# A nanobody against the acetolactate synthase small subunit

The target is the acetolactate synthase small subunit from Vulcanisaeta.

Target sequence: MSYSNFSIEFTIINDVNPLDAVVRAMNVLRRGKVTIRHITVDMSDSAIRVSVKASGEEDEVRWICNKLDKLYDIVNVKYMPEEVQPNKVVIRNG

Starting nanobody, numbered sequentially rather than by an antibody scheme: QVQLQESGGGLVQPGGSLRLSCAASGFTVSDYRMSWVRQAPGEGREWVSVISSNEGGKYYVDSVKGRFTIARDNVKNTLYLLMDSLKSDDTAVYYCAKIEYDESRGLKRYWGQGTQVTVSS

Co-folded model of the target and the binder:
């Protein structure tokens, strides 16, 4: 397995204690064995949208997603690899 | 003991409307978070809408906002999904789900048998 970049997305629904639900989700991320590069938590709607960019092994990302999916307040957990732009080869003309 | 039975699916043309029903027995619908979840052939499950145990919390996935409405009738102990402006992308089996948390056992999800919705011209 190789170290790769992933995007993780999920939605939190908790209109009673929304920050508690966010904290529980963050604790799952903290326990995951990945490097967190970026987290966006959008609370502008009644549903909280979370987007995470992380680097690590896919098994660890899958573990994170499985744990998130078991939280009462979380729906629609998904992850995807980030696309890597191929390096361009500069061809020299003689 | 917990039983959920979905009905109201069918074949409709694009732009049409349907009302899905989920008759519940063995528990009181208003006491629990209830959901509609759909699954198209060859795809994963998608939580379409969620209603909390109080009247204030409703969630809709972006693709159905403004078109679908979740509601419940506490007298009939029934959950509804009102579907307007249906699109071919809404074609799926729709499931009613009860979600509860048990400290000793964690999250429990109960599912009905599903009702087929097909949107085709």
């Amino acid at each position: 397995m190789s170290y790769s970049n992933f995007s993780i997305e999920f939605t939190i629904i908790n209109d009673v204690n929304p920050l508690d639900a966010v904290v529980r989700a963050m604790n799952v991320l903290r326990r995951g064995k990945v490097t967190i590069r970026h987290i966006t938590v959008d609370m502008s709607d009644s549903a909280i949208r979370v987007s995470v960019k992380a680097s690590g092994e896919e098994d660890e990302v899958r573990w994170i997603c499985n744990k998130l999916d078991k939280l009462y307040d979380i729906v629609n957990v998904k992850y995807m690899p980030e696309e890597v732009q191929p390096n361009k080869v500069v061809i020299r003309n003689g | 003991q917990v039983q959920l039975q979905e009905s109201g699916g069918g074949l409709v043309q694009p732009g049409g409307s349907l009302r899905l029903s989920c008759a519940a027995s063995g528990f009181t619908v208003s006491d629990y978070r209830m959901s509609w979840v759909r699954q198209a052939p060859g795809e994963g499950r998608e939580w379409v809408s969620v209603i909390s145990s109080n009247e204030g919390g409703k969630y809709y996935v972006d693709s159905v906002k403004g078109r679908f409405t979740i509601a419940r009738d506490n007298v009939k102990n029934t959950l509804y999904l009102l579907m307007d402006s249906l699109k071919s992308d809404d074609t799926a089996v729709y499931y009613c789900a009860k979600i509860e948390y048990d400290e000793s056992r964690g999250l429990k999800r109960y599912w009905g048998q599903g009702t087929q919705v097909t949107v085709s011209s």

All structures here are computer models, and their effects on binding are predicted, not measured.

## Trial 1: Val50Ile and Tyr59Pro

Predicted binding after Val50Ile and Tyr59Pro, both in CDR2, is far weaker. In the starting design, Val50 rests against target Ile13, while Tyr59 lies across target Thr11, Ile13, Ala47 and Val75 and hydrogen-bonds to Asn76. The variant cannot be placed reliably on the target. Losing the tyrosine is a plausible cause, though the mutations are not separated. The starting sequence remains the working design.

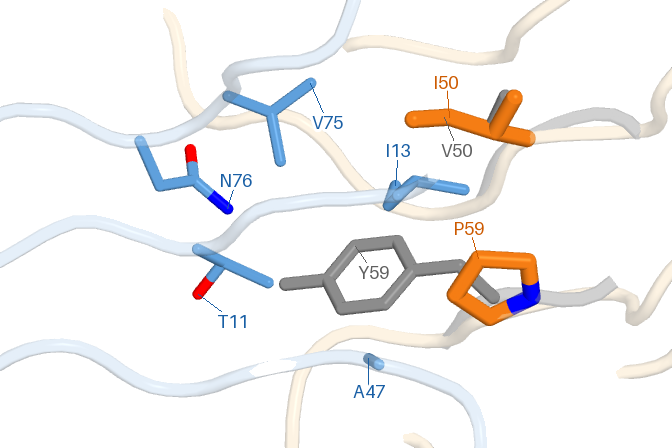
Tyr59Pro and Val50Ile overlaid on the earlier pose near target Thr11, Ile13, Ala47, Val75 and Asn76, with old side chains gray, new ones orange and target residues blue. These views use one predicted model apiece and draw its polar contacts as dashes; some don't hold up in repeat predictions, and the text doesn't count them.

## Trial 2: Leu107Phe

With Leu107Phe in CDR3, the modelled binder appears to hold the target about as tightly. Leucine contacts target Tyr72, and phenylalanine also reaches Lys70 and Leu71. The wider contact brings no evident benefit, and the mutation is not kept.

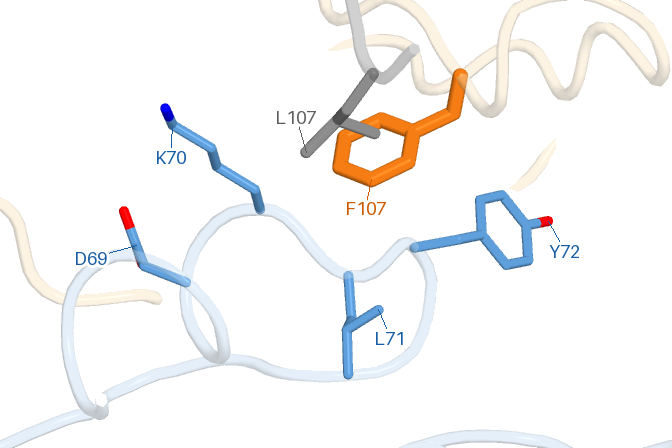
Leu107Phe beside target Asp69, Lys70, Leu71 and Tyr72.

## Trial 3: Tyr59Asn

The Tyr59Asn variant is assessed next, and its computed binding is far weaker than the working design's. No dependable bound arrangement emerges. Asparagine can form hydrogen bonds, but presumably lacks the reach and broad aromatic surface that suit this largely nonpolar patch. Tyrosine stays.

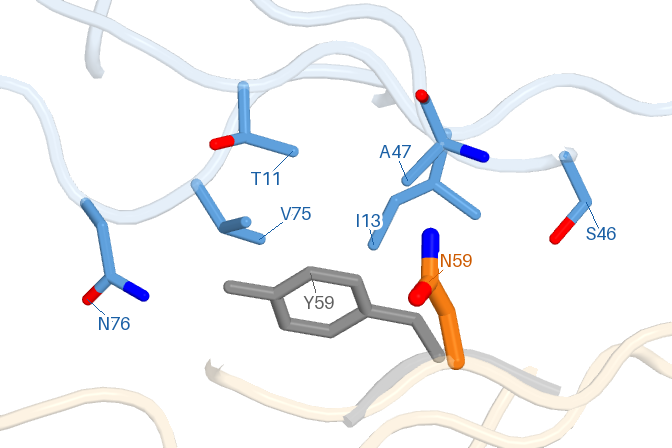
Tyr59Asn overlaid on the earlier pose, with target Thr11, Ile13, Ala47, Val75 and Asn76.

## Trial 4: Tyr101Val

Where Tyr101Val is made in CDR3, predicted affinity is essentially preserved. The original tyrosine only grazes target Tyr72, whereas valine settles against it. A large ring seems unnecessary here, but valine offers no clear advantage and is not adopted.

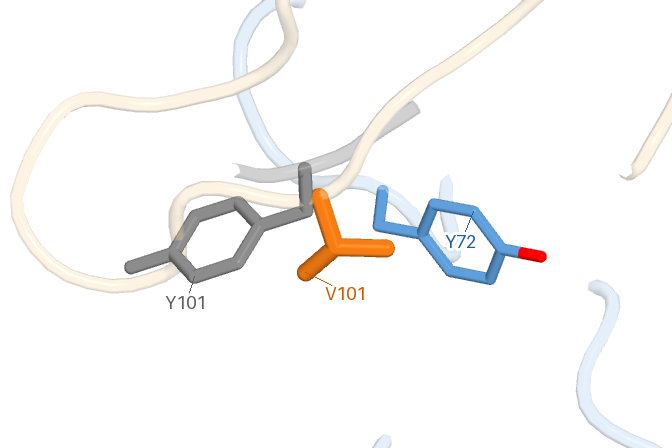
Tyr101Val beside target Tyr72.

## Trial 5: Gly57Gln

In silico, Gly57Gln in CDR2 should leave affinity about the same. Glycine's backbone hydrogen bond to target Asp15 gives way to glancing contacts with Asp15 and Ser46. Elsewhere, binder Arg45 gains a salt bridge to target Asp69, perhaps offsetting the loss. The working design is unchanged.

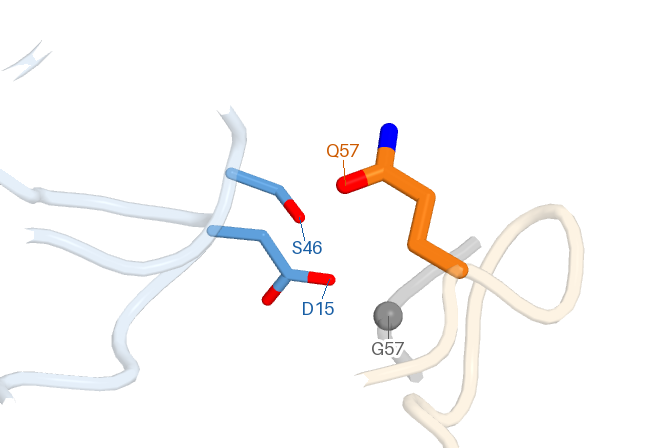
Gly57Gln near target Asp15 and Ser46.

## Trial 6: Tyr59Ala and Arg109Met

Binding after Tyr59Ala and Arg109Met is predicted to be far weaker. Alanine strips away the ring and hydroxyl at position 59, while methionine replaces a CDR3 arginine that hydrogen-bonds to the backbone of target Asp69. The resulting complex is too uncertain to interpret. Trial 3 suggests that losing tyrosine could suffice, leaving the arginine's share unknown. Neither mutation is kept.

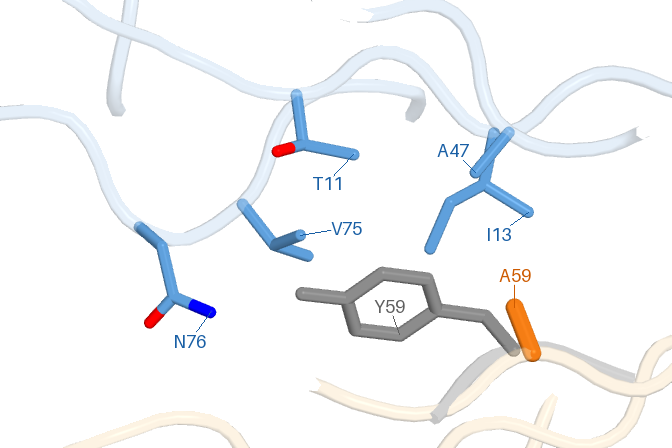
Tyr59Ala overlaid on the earlier pose, with target Thr11, Ile13, Ala47, Val75 and Asn76.

## Trial 7: Gly57Leu and Tyr101Lys

With Gly57Leu and Tyr101Lys, the binder is predicted to grip the target more tightly. Leu57 trades glycine's backbone hydrogen bond for packing against target Ile13 and Asp15. Lys101 lies against target Tyr72, which its predecessor only brushed. Leucine can cover nonpolar surface, and lysine's long, positively charged side chain suits an aromatic neighbour, so either could contribute. Both enter the working design.

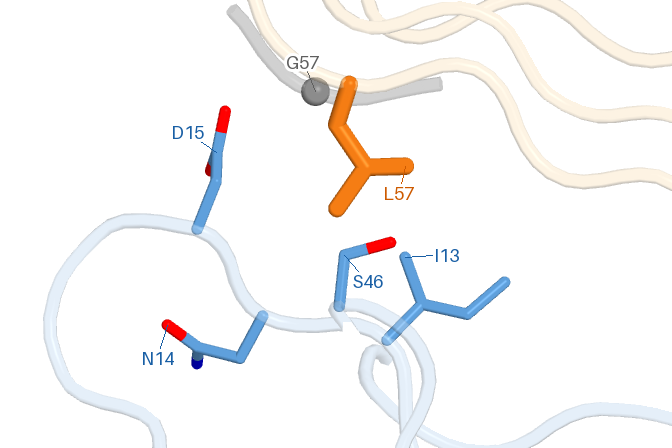
Gly57Leu among target Ile13, Asn14, Asp15 and Ser46.

## Trial 8: Val50Trp and Gly106Val

For the variant carrying Val50Trp and Gly106Val, computed binding is weaker than the working design's. Trp50 touches target Thr11 as well as Ile13, but binder Tyr59 loses its contacts with target Ile13 and Val75 and its hydrogen bond to Asn76. The bulky indole may crowd the tyrosine aside. In CDR3, Gly106 skims target Lys70, while valine finds no lasting partner. The pair is dropped.

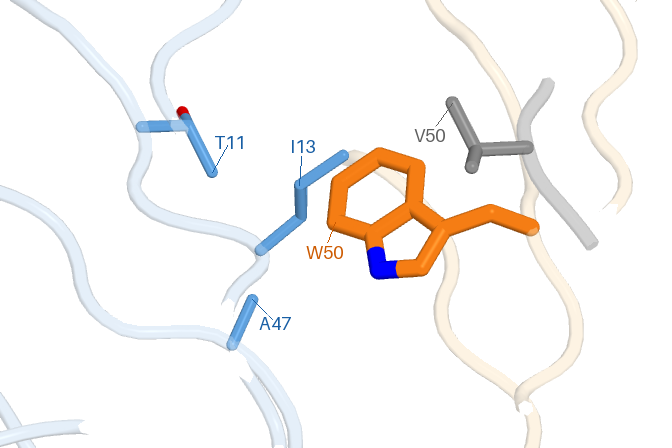
Val50Trp near target Thr11, Ile13 and Ala47.

## Trial 9: Arg33Asn and Ser52Ile

Where Arg33Asn and Ser52Ile are made, expected affinity falls sharply. Arg33 in CDR1 lies against target Ile13 and Tyr72 and hydrogen-bonds to both backbones, while Ser52 in CDR2 lightly touches target Asp15. The variant has no trustworthy placement. Asparagine is probably too short to span arginine's partners, although isoleucine beside a carboxylate could also be unfavorable. Neither is retained.

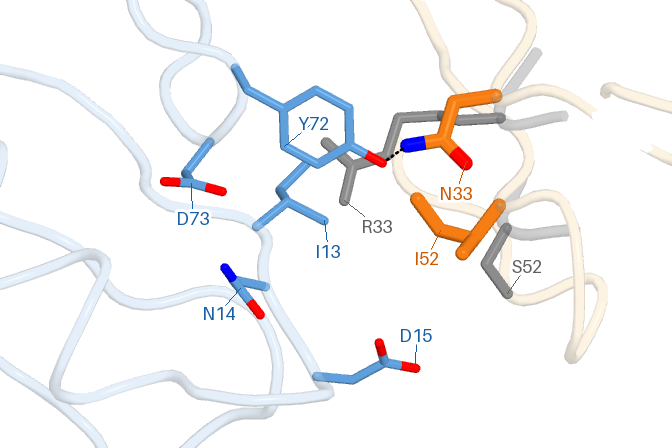
Arg33Asn and Ser52Ile with target Ile13, Asn14, Asp15, Tyr72 and Asp73.

## Trial 10: Leu107Ala

In silico, Leu107Ala should raise affinity greatly. In the working design, leucine now contacts target Lys70, Leu71 and Tyr72. Alanine keeps the Tyr72 contact and forms a backbone-to-backbone hydrogen bond with Lys70. The smaller side chain probably lets the two main chains approach closely enough to pair. The mutation is carried forward.

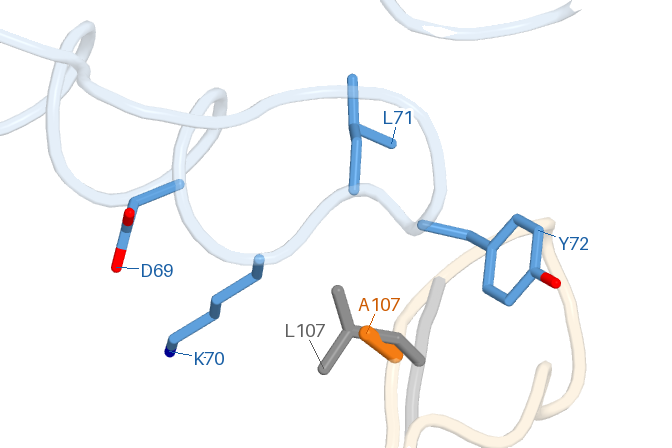
Leu107Ala beside target Asp69, Lys70, Leu71 and Tyr72.

## Trial 11: Ile99Leu and Lys101Trp

Modelled binding after Ile99Leu and Lys101Trp is far weaker. Both CDR3 positions still contact target Tyr72, and binder Ser52 gains a hydrogen bond to target Asp15. However, binder Arg105 loses its main-chain bond with target Tyr72, and binder Arg109 its salt bridge with target Asp69. The altered side chains may displace the loop, and both are discarded.

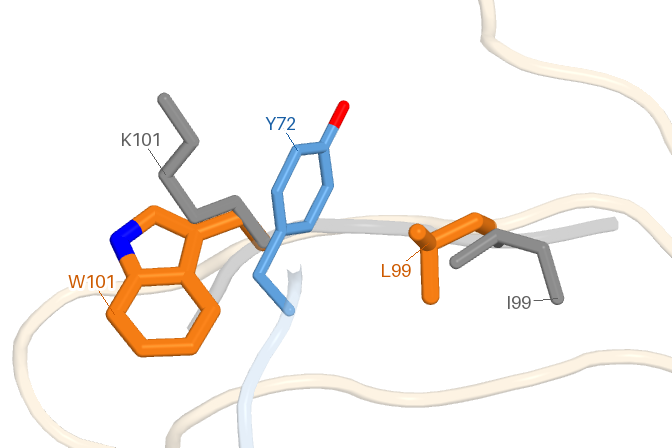
Ile99Leu and Lys101Trp around target Tyr72.

## Trial 12: Leu57Val

With Leu57Val, the binder is expected to bind about as tightly. Leucine's contacts with target Ile13 and Asp15 disappear, and the shorter valine makes no consistent replacements. Those contacts therefore seem dispensable and do not readily explain the gain in trial 7. Leucine stays.

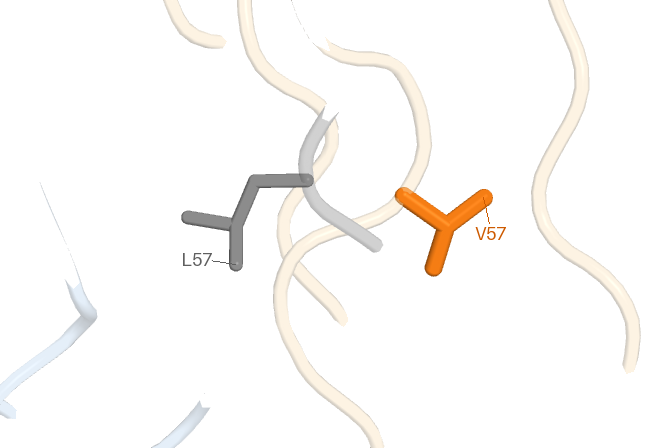
Leu57Val, with the old binder overlaid on the new pose and no target residue near enough to draw.

## Trial 13: Ala107Pro

The Ala107Pro variant is assessed here, and its predicted binding is weaker than the working design's. Proline touches target Lys70, Leu71 and Tyr72, but the backbone bond to Lys70 vanishes, as does that between binder Arg105 and target Tyr72. Proline lacks an amide hydrogen and restricts the backbone, either of which could upset the pairing. Alanine is retained.

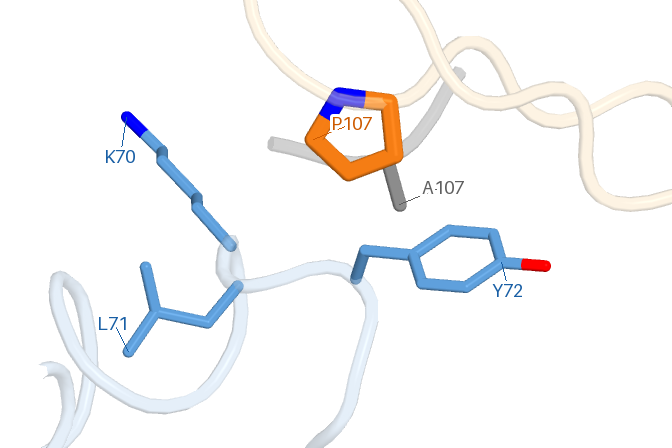
Ala107Pro beside target Lys70, Leu71 and Tyr72.

## Trial 14: Lys101Val and Gly106Trp

Where Lys101Val and Gly106Trp are made, computed affinity holds roughly steady. Valine maintains lysine's contact with target Tyr72. Tryptophan spreads over target Lys67, Lys70 and Leu71, whereas glycine only skirts Lys70, Leu71 and Tyr72. There appears to be room for bulk here, but the pair yields no net gain and is set aside.

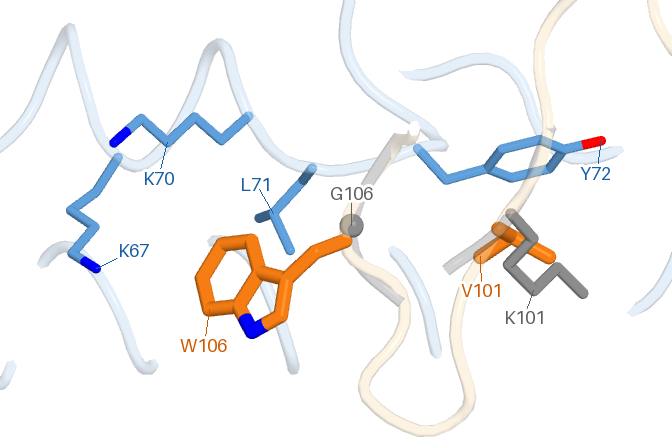
Gly106Trp and Lys101Val with target Lys67, Lys70, Leu71 and Tyr72.

## Trial 15: Gly56Tyr and Ala107Leu

In silico, Gly56Tyr with Ala107Leu should lower affinity greatly. Position 56 in CDR2 makes only marginal contact with target Asp15, before and after. Restored Leu107 again meets target Lys70, Leu71 and Tyr72 but forfeits the backbone bond to Lys70. This mirrors trial 10, making leucine the likelier cause. Neither mutation is kept.

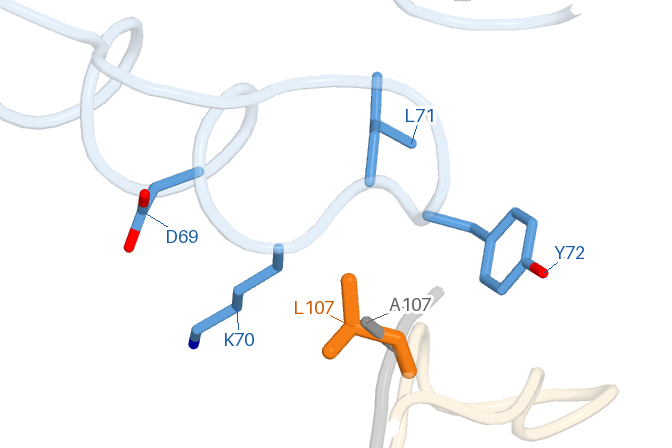
Ala107Leu beside target Asp69, Lys70, Leu71 and Tyr72.

## Trial 16: Ile99Phe and Arg105Val

Predicted binding after Ile99Phe and Arg105Val, both in CDR3, is weaker. Phe99 contacts target Tyr72, as isoleucine does. Val105 keeps the backbone bond to that tyrosine and the contact with target Arg24, but loses arginine's salt bridge to target Asp73. That loss may outweigh both the relief of repulsion from Arg24 and a new bridge between binder Arg45 and target Asp69, though phenylalanine could also be responsible. The working design stands.

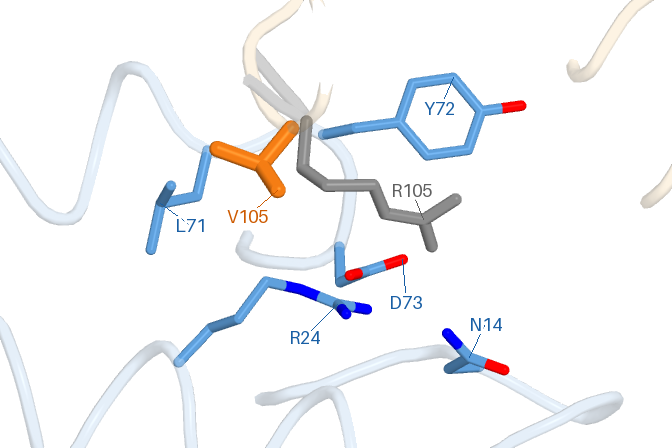
Arg105Val among target Asn14, Arg24, Leu71, Tyr72 and Asp73.

## The final design and what the target favors

The best design comes from trial 10 and carries Gly57Leu, Tyr101Lys and Leu107Ala. Its interface is modelled with confidence, and its predicted binding is far stronger than the starting nanobody's.

Final sequence: QVQLQESGGGLVQPGGSLRLSCAASGFTVSDYRMSWVRQAPGEGREWVSVISSNEGLKYYVDSVKGRFTIARDNVKNTLYLLMDSLKSDDTAVYYCAKIEKDESRGAKRYWGQGTQVTVSS

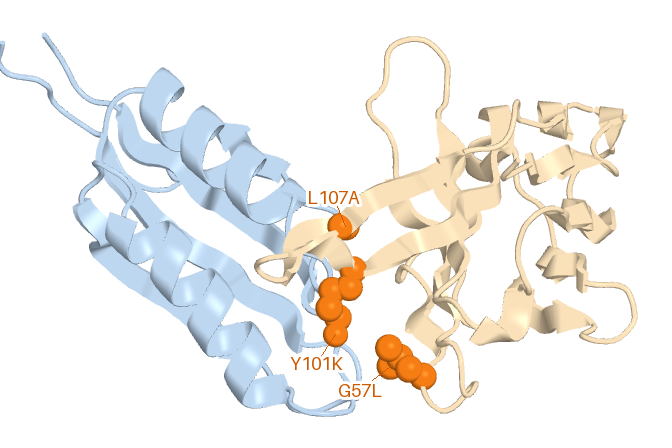
The whole final complex, with the target pale blue, the binder pale orange and side chains that differ from the start as orange spheres.

The predictions favor a CDR3 that pairs its backbone with the target loop from Lys70 to Tyr72, through binder Ala107 and Arg105. Small alanine serves position 107 best among the residues tried. Binder Ile99 and Lys101 flank target Tyr72, with valine apparently tolerated at 101, while positive side chains at 105 and 109 meet target Asp73 and Asp69.

On the patch around target Ile13, they favor aromatic tyrosine at binder position 59, compact valine at 50, and a long hydrogen-bond donor, arginine, at 33. Position 57 accepts leucine or valine. The untested framework contacts place binder Trp47 against target Val75 and Asn76, and binder Asp62 and Lys65 opposite target Arg49 and Asp45.

The predictions argue against replacing binder Tyr59 or putting leucine, phenylalanine or proline at 107. On the less certain evidence of paired mutations, they also discourage tryptophan at 50 or 101 and changes to binder Arg33, Ile99 or Arg105. Overall, they favor a close backbone fit over added side-chain bulk.